How does an antibody hold a surface that is greasy in one place and charged in another? The target is an anti-sigma factor antagonist from Actinoplanes aureus, one of a family of bacterial proteins that help control transcription by binding anti-sigma factors. The site here is built from helices and a nearby loop. It offers oily side chains, which want to be covered, among polar and charged ones, which want partners. A binder has to do both jobs at once. The structures and the verdicts on binding are all computed, not measured, and any of them could be mistaken.

The target's sequence: MPAGIGATAIATVTEDRSDVAVLHLRGELDADTAPQLQATLSQLLERPVPRIVVDLTALKFCDSVGLSALITSRQVILARGGWLRLAGANPFLAALLDTVGLSTYFPTFPSVAAALDA

The starting antibody, heavy chain and then light chain: VH: DVQLQESGPSLVKPSQTLSLTCSVTGDSITNYLLSWIRKFPGNRLEYMGYVLSGSFKFYNPSLKSRISITRDTSKNQYYLDLNSVTTEDTATYYCANELGDYWGQGTLVTVSA VL: DIVLTQSPATLSVTPGNSVSLSCRASQSVYYALHWYQQKSHESPRLLIKARDIRASGIPSRFSGSGSGTDFTLSINSVETEDFGMYFCQQGFLPPWTFGGGTKLEIK

A model of the two together, with the target as the first chain:
């Protein structure tokens, strides 16, 4: 079974180069799935200088409780000199992020490739 | 230098709405996740909620539908409204940014008949 | 809600001695654990963020450690200005919560 597919799988990680993690989100990010994302992010934050691209390409929905995991992780990432970039939001999700004011809070990119090249 | 200052009434009657203002100087409030925190008698702290933008907010479920946090970027202020207060809402109220780098001085609000 | 239990409730110490304050979480908060100091009639002051990162301007005698559910604030060579309340706060899962505090007082 591919990672990130199914009722309980929200996040998988792939490595790009030795120093950037790509966190692939799938399905719906909400109160039920946010703990899975937070646990995955917390493991990435063990890195001395975390550099993370959050791939939103397969994410269908997110709510404010789900988004809080990203906000919390950003604080730690910046404190360690790293970065967190969002990539690949579909038009509905991109409009949602803009409407709630998060598009200026997180650097956003149209694709994972663009976020990696930034 | 970023500074936060709470203002509002020091005495509120039960069943009324407690309304507080946090005024921010030294930077735009749009750069911060802005919080309200209160300290009860006996040194218990409670994180009440936050606002990042006009539509991104979080409220502590313990306050149910009684709480509202809003902001006005043209005045560089953000606000707390707490409805239907009781004596259990007597506390010192603080505004702060998310990381706690900047706190207001706090304002004691007493709820008493 | 994630419950943070601080111990001891009160810690009496002679200036110059070192102390450790404990914060235990009801579930893993990973390293999303912060420490604040609050002296009488003052606002809380951030000491340690994210388990072990000293906030700007905090003296090196303050340090944080731990992980998961078990966290420690250490103060080497306590100074008279250090007496007051100390709170831990988790920022892992909303609602973000505080511990009940440890009072550090002169022996």

Residues are numbered straight along each chain as shown. On the target, L67, I71, V100 and L102 make much of the oily ground; Q38, S68 and Q75 are polar; E46 and R80 carry opposite charges. In the starting model the heavy chain lies over the oily part, while the light chain reaches toward the charges, with light D52 forming a salt bridge to the target's R80. This start is the first running best.

Trial 1 begins in the middle of the oily patch. Heavy F56, in CDR-H2, lies against the target's S64, L67, I71 and V100. Explain whether the heavy F56Y variant gains or loses affinity for the target compared with the running best.

Result: Neither; predicted affinity is conserved, and the running best stays as it is. Heavy Y56 touches the same four target residues. Tyrosine is phenylalanine with one added hydroxyl, so the aromatic ring probably goes on doing the same work.

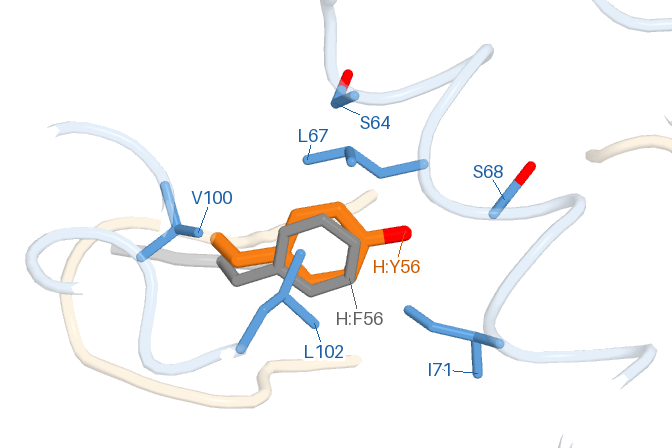
Heavy F56Y beside the target's S64, L67, I71 and V100, with the old side chain in gray, the new one in orange and the target's residues in blue. Here and below, any dashes link polar atoms that lie close in one sampled model; the text goes by what most predictions agree on, which may be fewer bonds.

In trial 2 the mutation is at heavy S55, also in CDR-H2, a small residue that only grazes the target's T99 and V100. Hypothetically, would heavy S55R make this binder worse at binding the target or better?

Result: Better, by prediction, and heavy R55 is carried forward. Yet the arginine itself makes no lasting contact with the target. The changes appear nearby: heavy N31 now hydrogen-bonds to the target's T104, and heavy L52 reaches I71. Those contacts may account for the gain, but nothing in the model shows how the arginine brings them about.

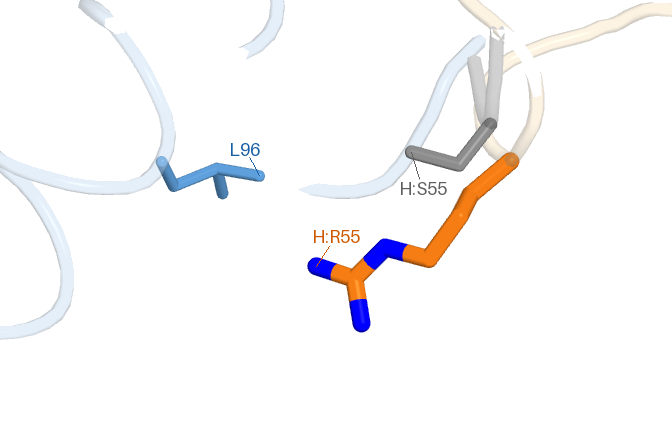
Heavy S55R, with the old binder laid onto the new pose, near the target's L96.

Trial 3 pairs two mutations. Heavy L52, in CDR-H2, rests on the target's L67 and I71; light W96, in CDR-L3, rests on S68 and T72. Could heavy L52I plus light W96Y give the binder a tighter hold on the target?

Result: Yes, a tighter hold is predicted, and both mutations are kept. Heavy I52 now meets I71, L102 and Y105, and light Y96 hydrogen-bonds to Q75. Heavy L33 gains contact with Y105, and heavy R55 with G101. There is a price: heavy Y50 loses its hydrogen bond to S68. Tyrosine is more polar than tryptophan, which probably suits Q75, but the trial cannot divide the credit between its two mutations.

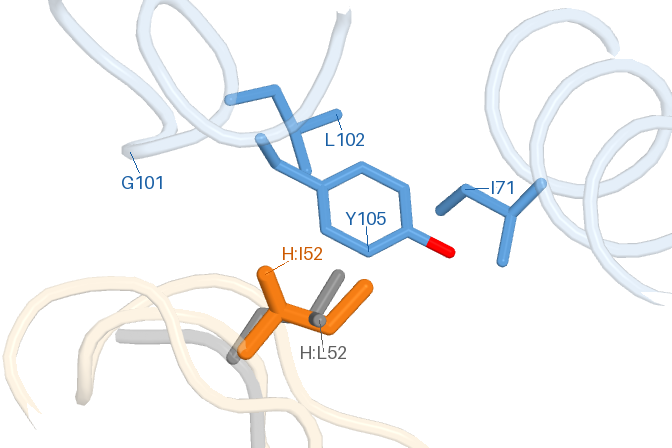
Heavy L52I, with the old binder laid onto the new pose, against the target's I71, G101, L102 and Y105.

Trial 4 changes three residues. Heavy K57 has no lasting contact with the target. Light Y31, in CDR-L1, lies over the target's L45, E46 and R80, and light F92, in CDR-L3, lies on Q38. Explain whether the heavy K57I plus light Y31N plus light F92Y variant gains or loses affinity for the target compared with the running best.

Result: It gains affinity in the prediction, and all three mutations are carried forward. Light N31 hydrogen-bonds to the backbone of L45 and still touches E46, while light Y92 stays on Q38 and its backbone adds a hydrogen bond there. Heavy I57 touches nothing steadily. Light R51 now forms a salt bridge with E46, a natural match of opposite charges that may contribute. Which mutation matters most is left open.

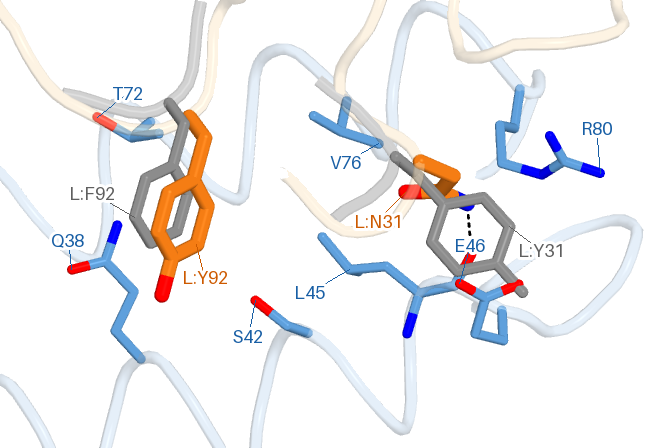
Light Y31N and light F92Y among the target's Q38, L45, E46 and R80.

Trial 5 returns to the oily patch. Heavy I52 touches the target's I71, L102 and Y105; heavy F56 covers S64, L67, I71, V100 and L102. Hypothetically, would heavy I52W plus heavy F56T make this binder worse at binding the target or better?

Result: Worse, the prediction says, so the running best is unchanged. The whole pose shifts. Heavy W52 now meets only T104, and heavy T56 hydrogen-bonds to T104. Heavy Y50 finds a new hydrogen bond to Y105, but heavy N31 loses its own to T104. Threonine is small and polar, so it is probably a poor cover for the oily residues that phenylalanine held, though the tryptophan may share the blame.

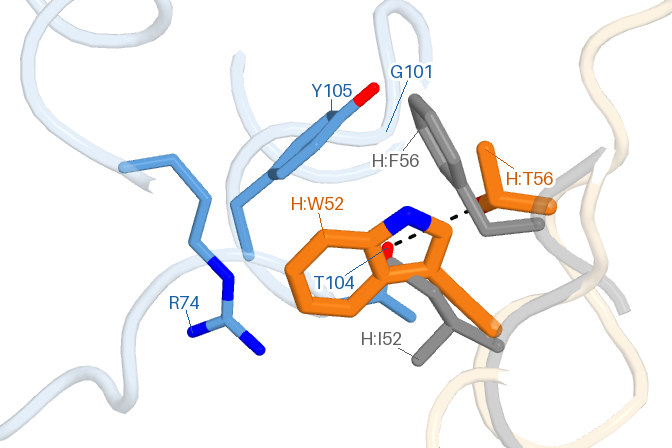
Heavy I52W and heavy F56T, with the old binder laid onto the new pose, near the target's R74, G101, T104 and Y105.

Trial 6 works at the rim. Heavy N31, in CDR-H1, hydrogen-bonds to the target's T104. Light Y30 lies on S42, and light N31 hydrogen-bonds to the backbone of L45 and touches E46. Could heavy N31G plus light Y30G plus light N31Y give the binder a tighter hold on the target?

Result: No, a looser hold is predicted, and none of the three is kept. Heavy G31 makes only faint contact with T104 and Y105, and light G30 has no lasting contact at all. Light Y31 again covers L45, E46 and R80, but the salt bridge from light R51 to E46 is gone. Glycine has no side chain to offer, which probably hurts at one or both of its positions.

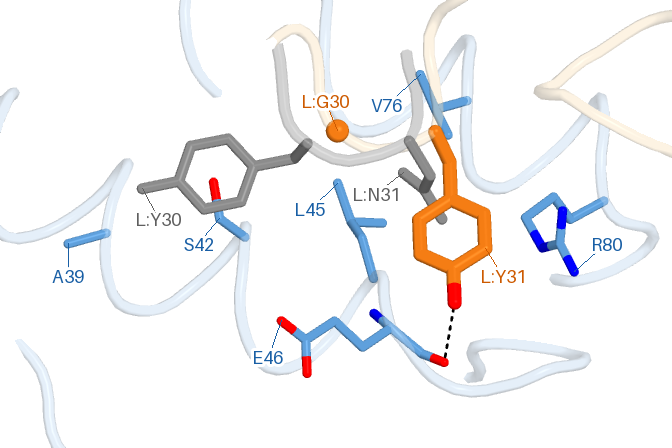
Light Y30G and light N31Y near the target's S42, L45, E46 and R80.

Trial 7 repeats two of those mutations, leaves light Y30 alone, and adds one in CDR-L2, where light I53 rests on the target's R80. Heavy N31 and light N31 start with the contacts just described. Explain whether the heavy N31G plus light N31Y plus light I53V variant gains or loses affinity for the target compared with the running best.

Result: Neither; affinity is predicted to be conserved, and the running best stands. Light V53 still rests on R80, as might be expected of a slightly smaller oily side chain. Light Y31 covers L45, E46 and R80, and the salt bridge to E46 is lost again. Set beside trial 6, this casts suspicion on the loss of light Y30, without proving it.

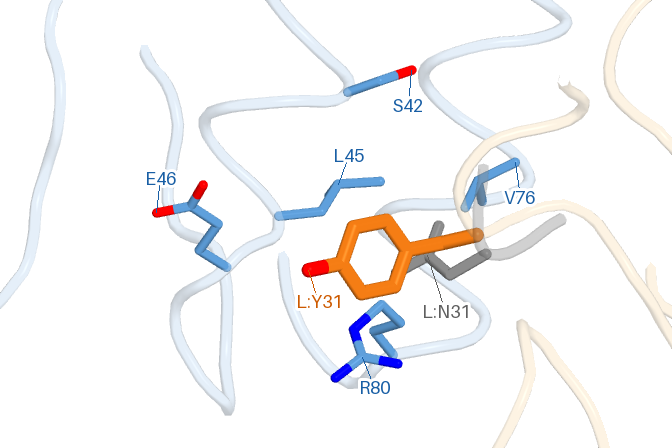
Light N31Y over the target's L45, E46 and R80.

Trial 8 combines three mutations. Heavy R55 now hydrogen-bonds to the backbone of the target's D98 and touches G101. Heavy L99, in CDR-H3, brushes Q75, L78 and A79. Light A50 lies against R80 and hydrogen-bonds to it through its own backbone. Hypothetically, would heavy R55K plus heavy L99I plus light A50R make this binder worse at binding the target or better?

Result: Far worse, according to the prediction, and all three are dropped. The model no longer gives a placement that can be trusted, so there are no new contacts to read. Light A50R is one suspect, since it would set another positive charge near the target's R80, but the trial does not isolate it.

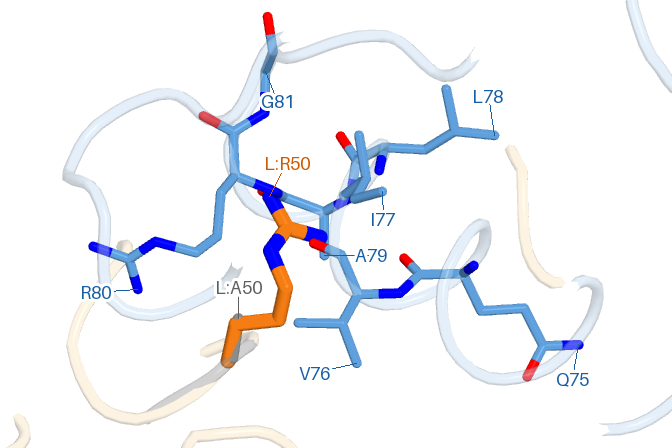
Light A50R, with the variant laid onto the earlier design's pose, near the target's V76, A79 and R80.

Trial 9 takes up heavy N31G and light N31Y once more, this time with a mutation at light P94, in CDR-L3, which only grazes the target's T72. Heavy N31 still bonds to T104, and light N31 to the backbone of L45. Could heavy N31G plus light N31Y plus light P94L give the binder a tighter hold on the target?

Result: Yes, the hold is predicted to be tighter, and all three mutations join the running best. Light L94 makes only light contact with S68 and T72. Light Y31 covers L45, E46 and R80, light Y30 reaches A39, and light A32 reaches V76. Trial 7 held the same pair without a gain, which points toward leucine at light 94, though that trial also carried light I53V. The faint contacts of L94 do not explain the improvement.

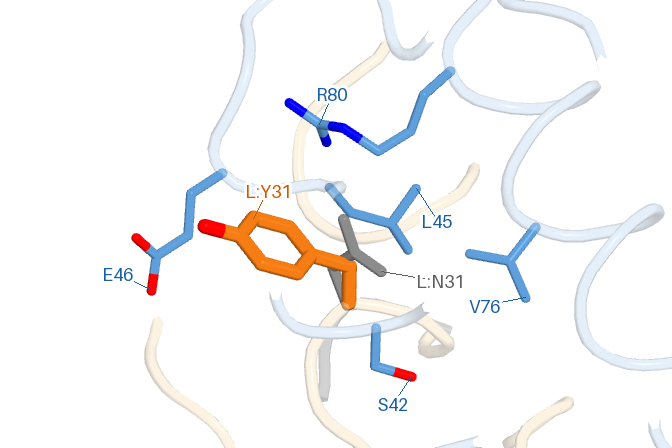
Light N31Y over the target's L45, E46, V76 and R80.

Trial 10 reaches three sites. Heavy F56 covers the target's S64, L67, I71, V100 and L102, and also shares a backbone-to-backbone hydrogen bond with V100. Light Y31 lies on L45, E46 and R80. Light Y96 touches T72 and hydrogen-bonds to both T72 and Q75. Explain whether the heavy F56I plus light Y31W plus light Y96N variant gains or loses affinity for the target compared with the running best.

Result: It loses affinity, and by a large margin in the prediction; the running best is unchanged. Heavy I56 keeps only V100 and L102, and light N96 has no lasting contact. Light W31 holds the same three residues as before. Isoleucine is oily but smaller than phenylalanine and has no ring, so it probably covers less of the patch. The loss at light 96 could matter as much.

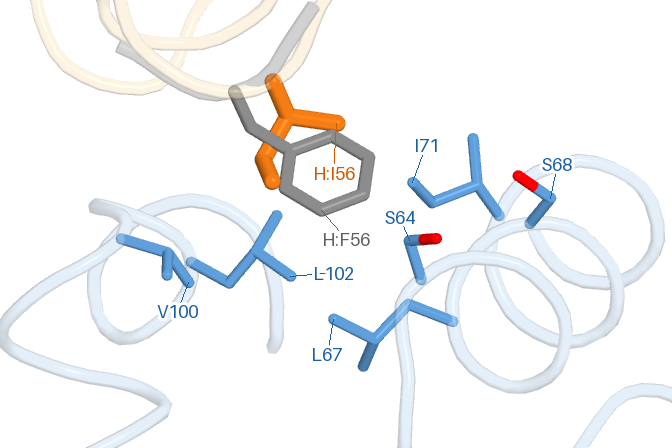
Heavy F56I against the target's S64, L67, I71, V100 and L102.

Trial 11 brings back heavy F56Y and light Y31N, at positions whose contacts are as in trial 10, and adds a mutation at heavy E98, in CDR-H3. That glutamate touches the target's Q75 and Y105 and hydrogen-bonds to both. Hypothetically, would heavy F56Y plus heavy E98F plus light Y31N make this binder worse at binding the target or better?

Result: Far worse, it is predicted, and nothing is carried forward. Again the model finds no placement worth trusting. Heavy F56Y made no difference alone in trial 1, and light Y31N was part of a gain in trial 4, so heavy E98F draws the most suspicion: phenylalanine's side chain cannot replace glutamate's hydrogen bonds. The earlier backgrounds differed, so this remains an inference.

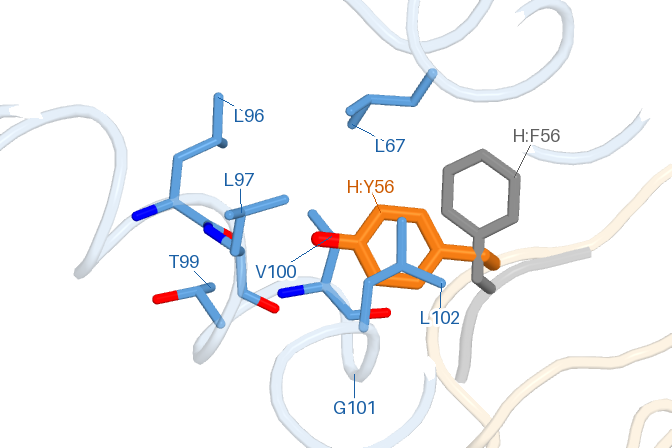
Heavy F56Y, with the variant laid onto the earlier design's pose, near the target's L67, V100, G101 and L102.

Trial 12 is a single mutation at light Y31, which still covers the target's L45, E46 and R80. Could light Y31V give the binder a tighter hold on the target?

Result: No, the hold is predicted to stay similar, and the running best keeps its tyrosine. Light V31 still touches L45 and E46 but gives up R80. Light R51 regains its salt bridge with E46, while light A50 leaves A79. The gained pairing of charges may offset what the smaller side chain gives up.

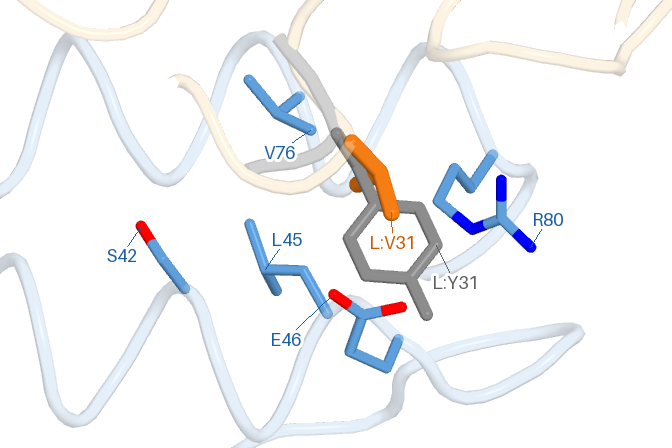
Light Y31V near the target's L45, E46 and R80.

Trial 13 is also a single mutation. Heavy I52 touches the target's I71, L102 and Y105. Explain whether the heavy I52L variant gains or loses affinity for the target compared with the running best.

Result: It loses affinity, with a large drop predicted, and isoleucine stays. Heavy L52 keeps L102 and Y105 but lets go of I71. Heavy S53 moves its hydrogen bond from the backbone of G101 to that of V100, and heavy R55 leaves G101. The two side chains are equally large and oily and differ only in where they branch, so shape is the likely issue. Even so, the contacts lost look modest for so large a drop.

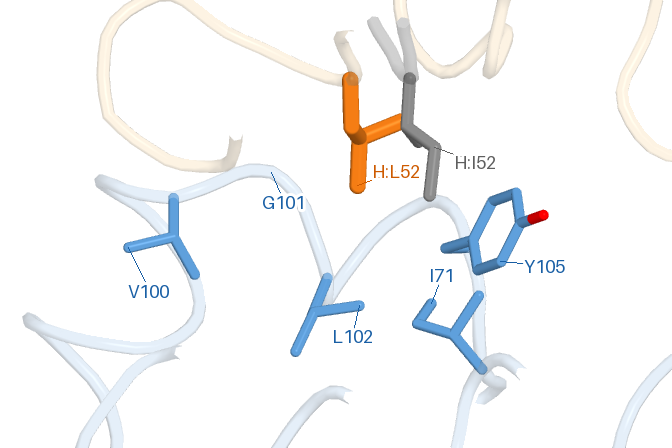
Heavy I52L against the target's I71, V100, G101, L102 and Y105.

Trial 14 changes two neighbors of that residue. Heavy L33, in CDR-H1, rests on the target's Y105, and heavy Y50, in CDR-H2, lightly touches S68 and I71. Hypothetically, would heavy L33F plus heavy Y50Q make this binder worse at binding the target or better?

Result: Far worse, in the prediction, so both are dropped. Heavy F33 actually touches more of the target, meeting I71, R74 and Y105, while heavy Q50 has no lasting contact. Heavy S53 and heavy R55 lose their contacts with G101, and heavy F56 loses its backbone hydrogen bond to V100. Perhaps the bulkier phenylalanine disturbs the loop beside it, but the two mutations cannot be separated.

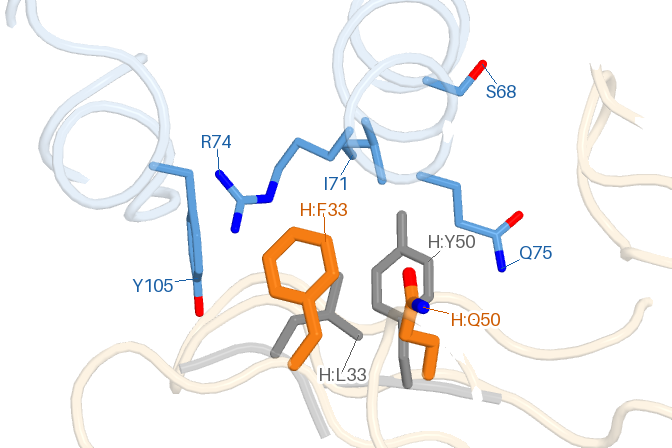
Heavy L33F and heavy Y50Q near the target's S68, I71, R74 and Y105.

Trial 15 tests leucine at heavy 52 again, in company. Heavy G31 lightly touches the target's T104 and Y105, heavy I52 holds I71, L102 and Y105, and heavy G54 has no lasting contact. Could heavy G31N plus heavy I52L plus heavy G54S give the binder a tighter hold on the target?

Result: No, a much looser hold is predicted, and the running best remains. Heavy L52 meets G101, L102 and Y105 but again misses I71. Heavy N31 barely reaches Y105, and heavy S54 touches nothing steadily. Since heavy I52L alone brought a large loss in trial 13, it probably accounts for much of this one; the other two mutations cannot be judged here.

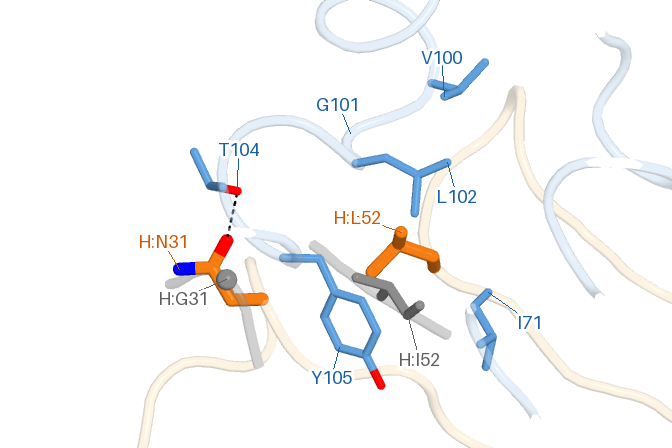
Heavy G31N and heavy I52L near the target's I71, G101, L102, T104 and Y105.

The overall best is therefore the design from trial 9, predicted to bind far better than the start. It carries heavy N31G, L52I, S55R and K57I, with light F92Y, P94L and W96Y; light Y31 is back to its original tyrosine.

The final design, heavy chain and then light chain: VH: DVQLQESGPSLVKPSQTLSLTCSVTGDSITGYLLSWIRKFPGNRLEYMGYVISGRFIFYNPSLKSRISITRDTSKNQYYLDLNSVTTEDTATYYCANELGDYWGQGTLVTVSA VL: DIVLTQSPATLSVTPGNSVSLSCRASQSVYYALHWYQQKSHESPRLLIKARDIRASGIPSRFSGSGSGTDFTLSINSVETEDFGMYFCQQGYLLPYTFGGGTKLEIK

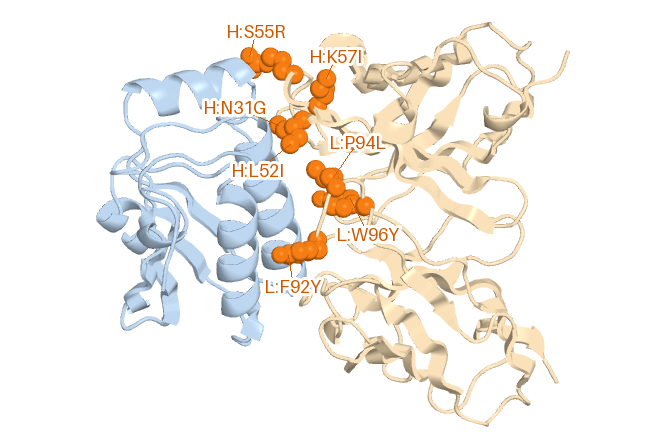
The whole final complex, with the target in pale blue, the binder in pale orange, and the side chains that differ from the start as orange spheres.

So what does this target want from a binder? The predictions favor a heavy chain that fills the oily patch with an aromatic side chain at 56. Phenylalanine and tyrosine ranked alike there, while threonine and isoleucine appeared only in losing combinations. At heavy 52 they favor isoleucine; leucine is the clearest thing to avoid, because it failed alone. Heavy 55 gains from arginine over serine, though its contacts do not fully say why. Heavy E98, bonded to the target's Q75 and Y105, looks worth keeping, and an oily replacement looks risky.

On the light chain, the predictions favor tyrosine at 96, polar enough to bond to T72 and Q75 and large enough to stay in contact. Tyrosine at 92 sits well on Q38, and leucine at 94 seems helpful, but both came in with other mutations. Light 31 is forgiving: tyrosine, asparagine and valine all serve. Light Y30 is probably better kept than cut to glycine. Near the target's R80, the negative charge of light D52 has a clear partner, and adding more positive charge there is best avoided.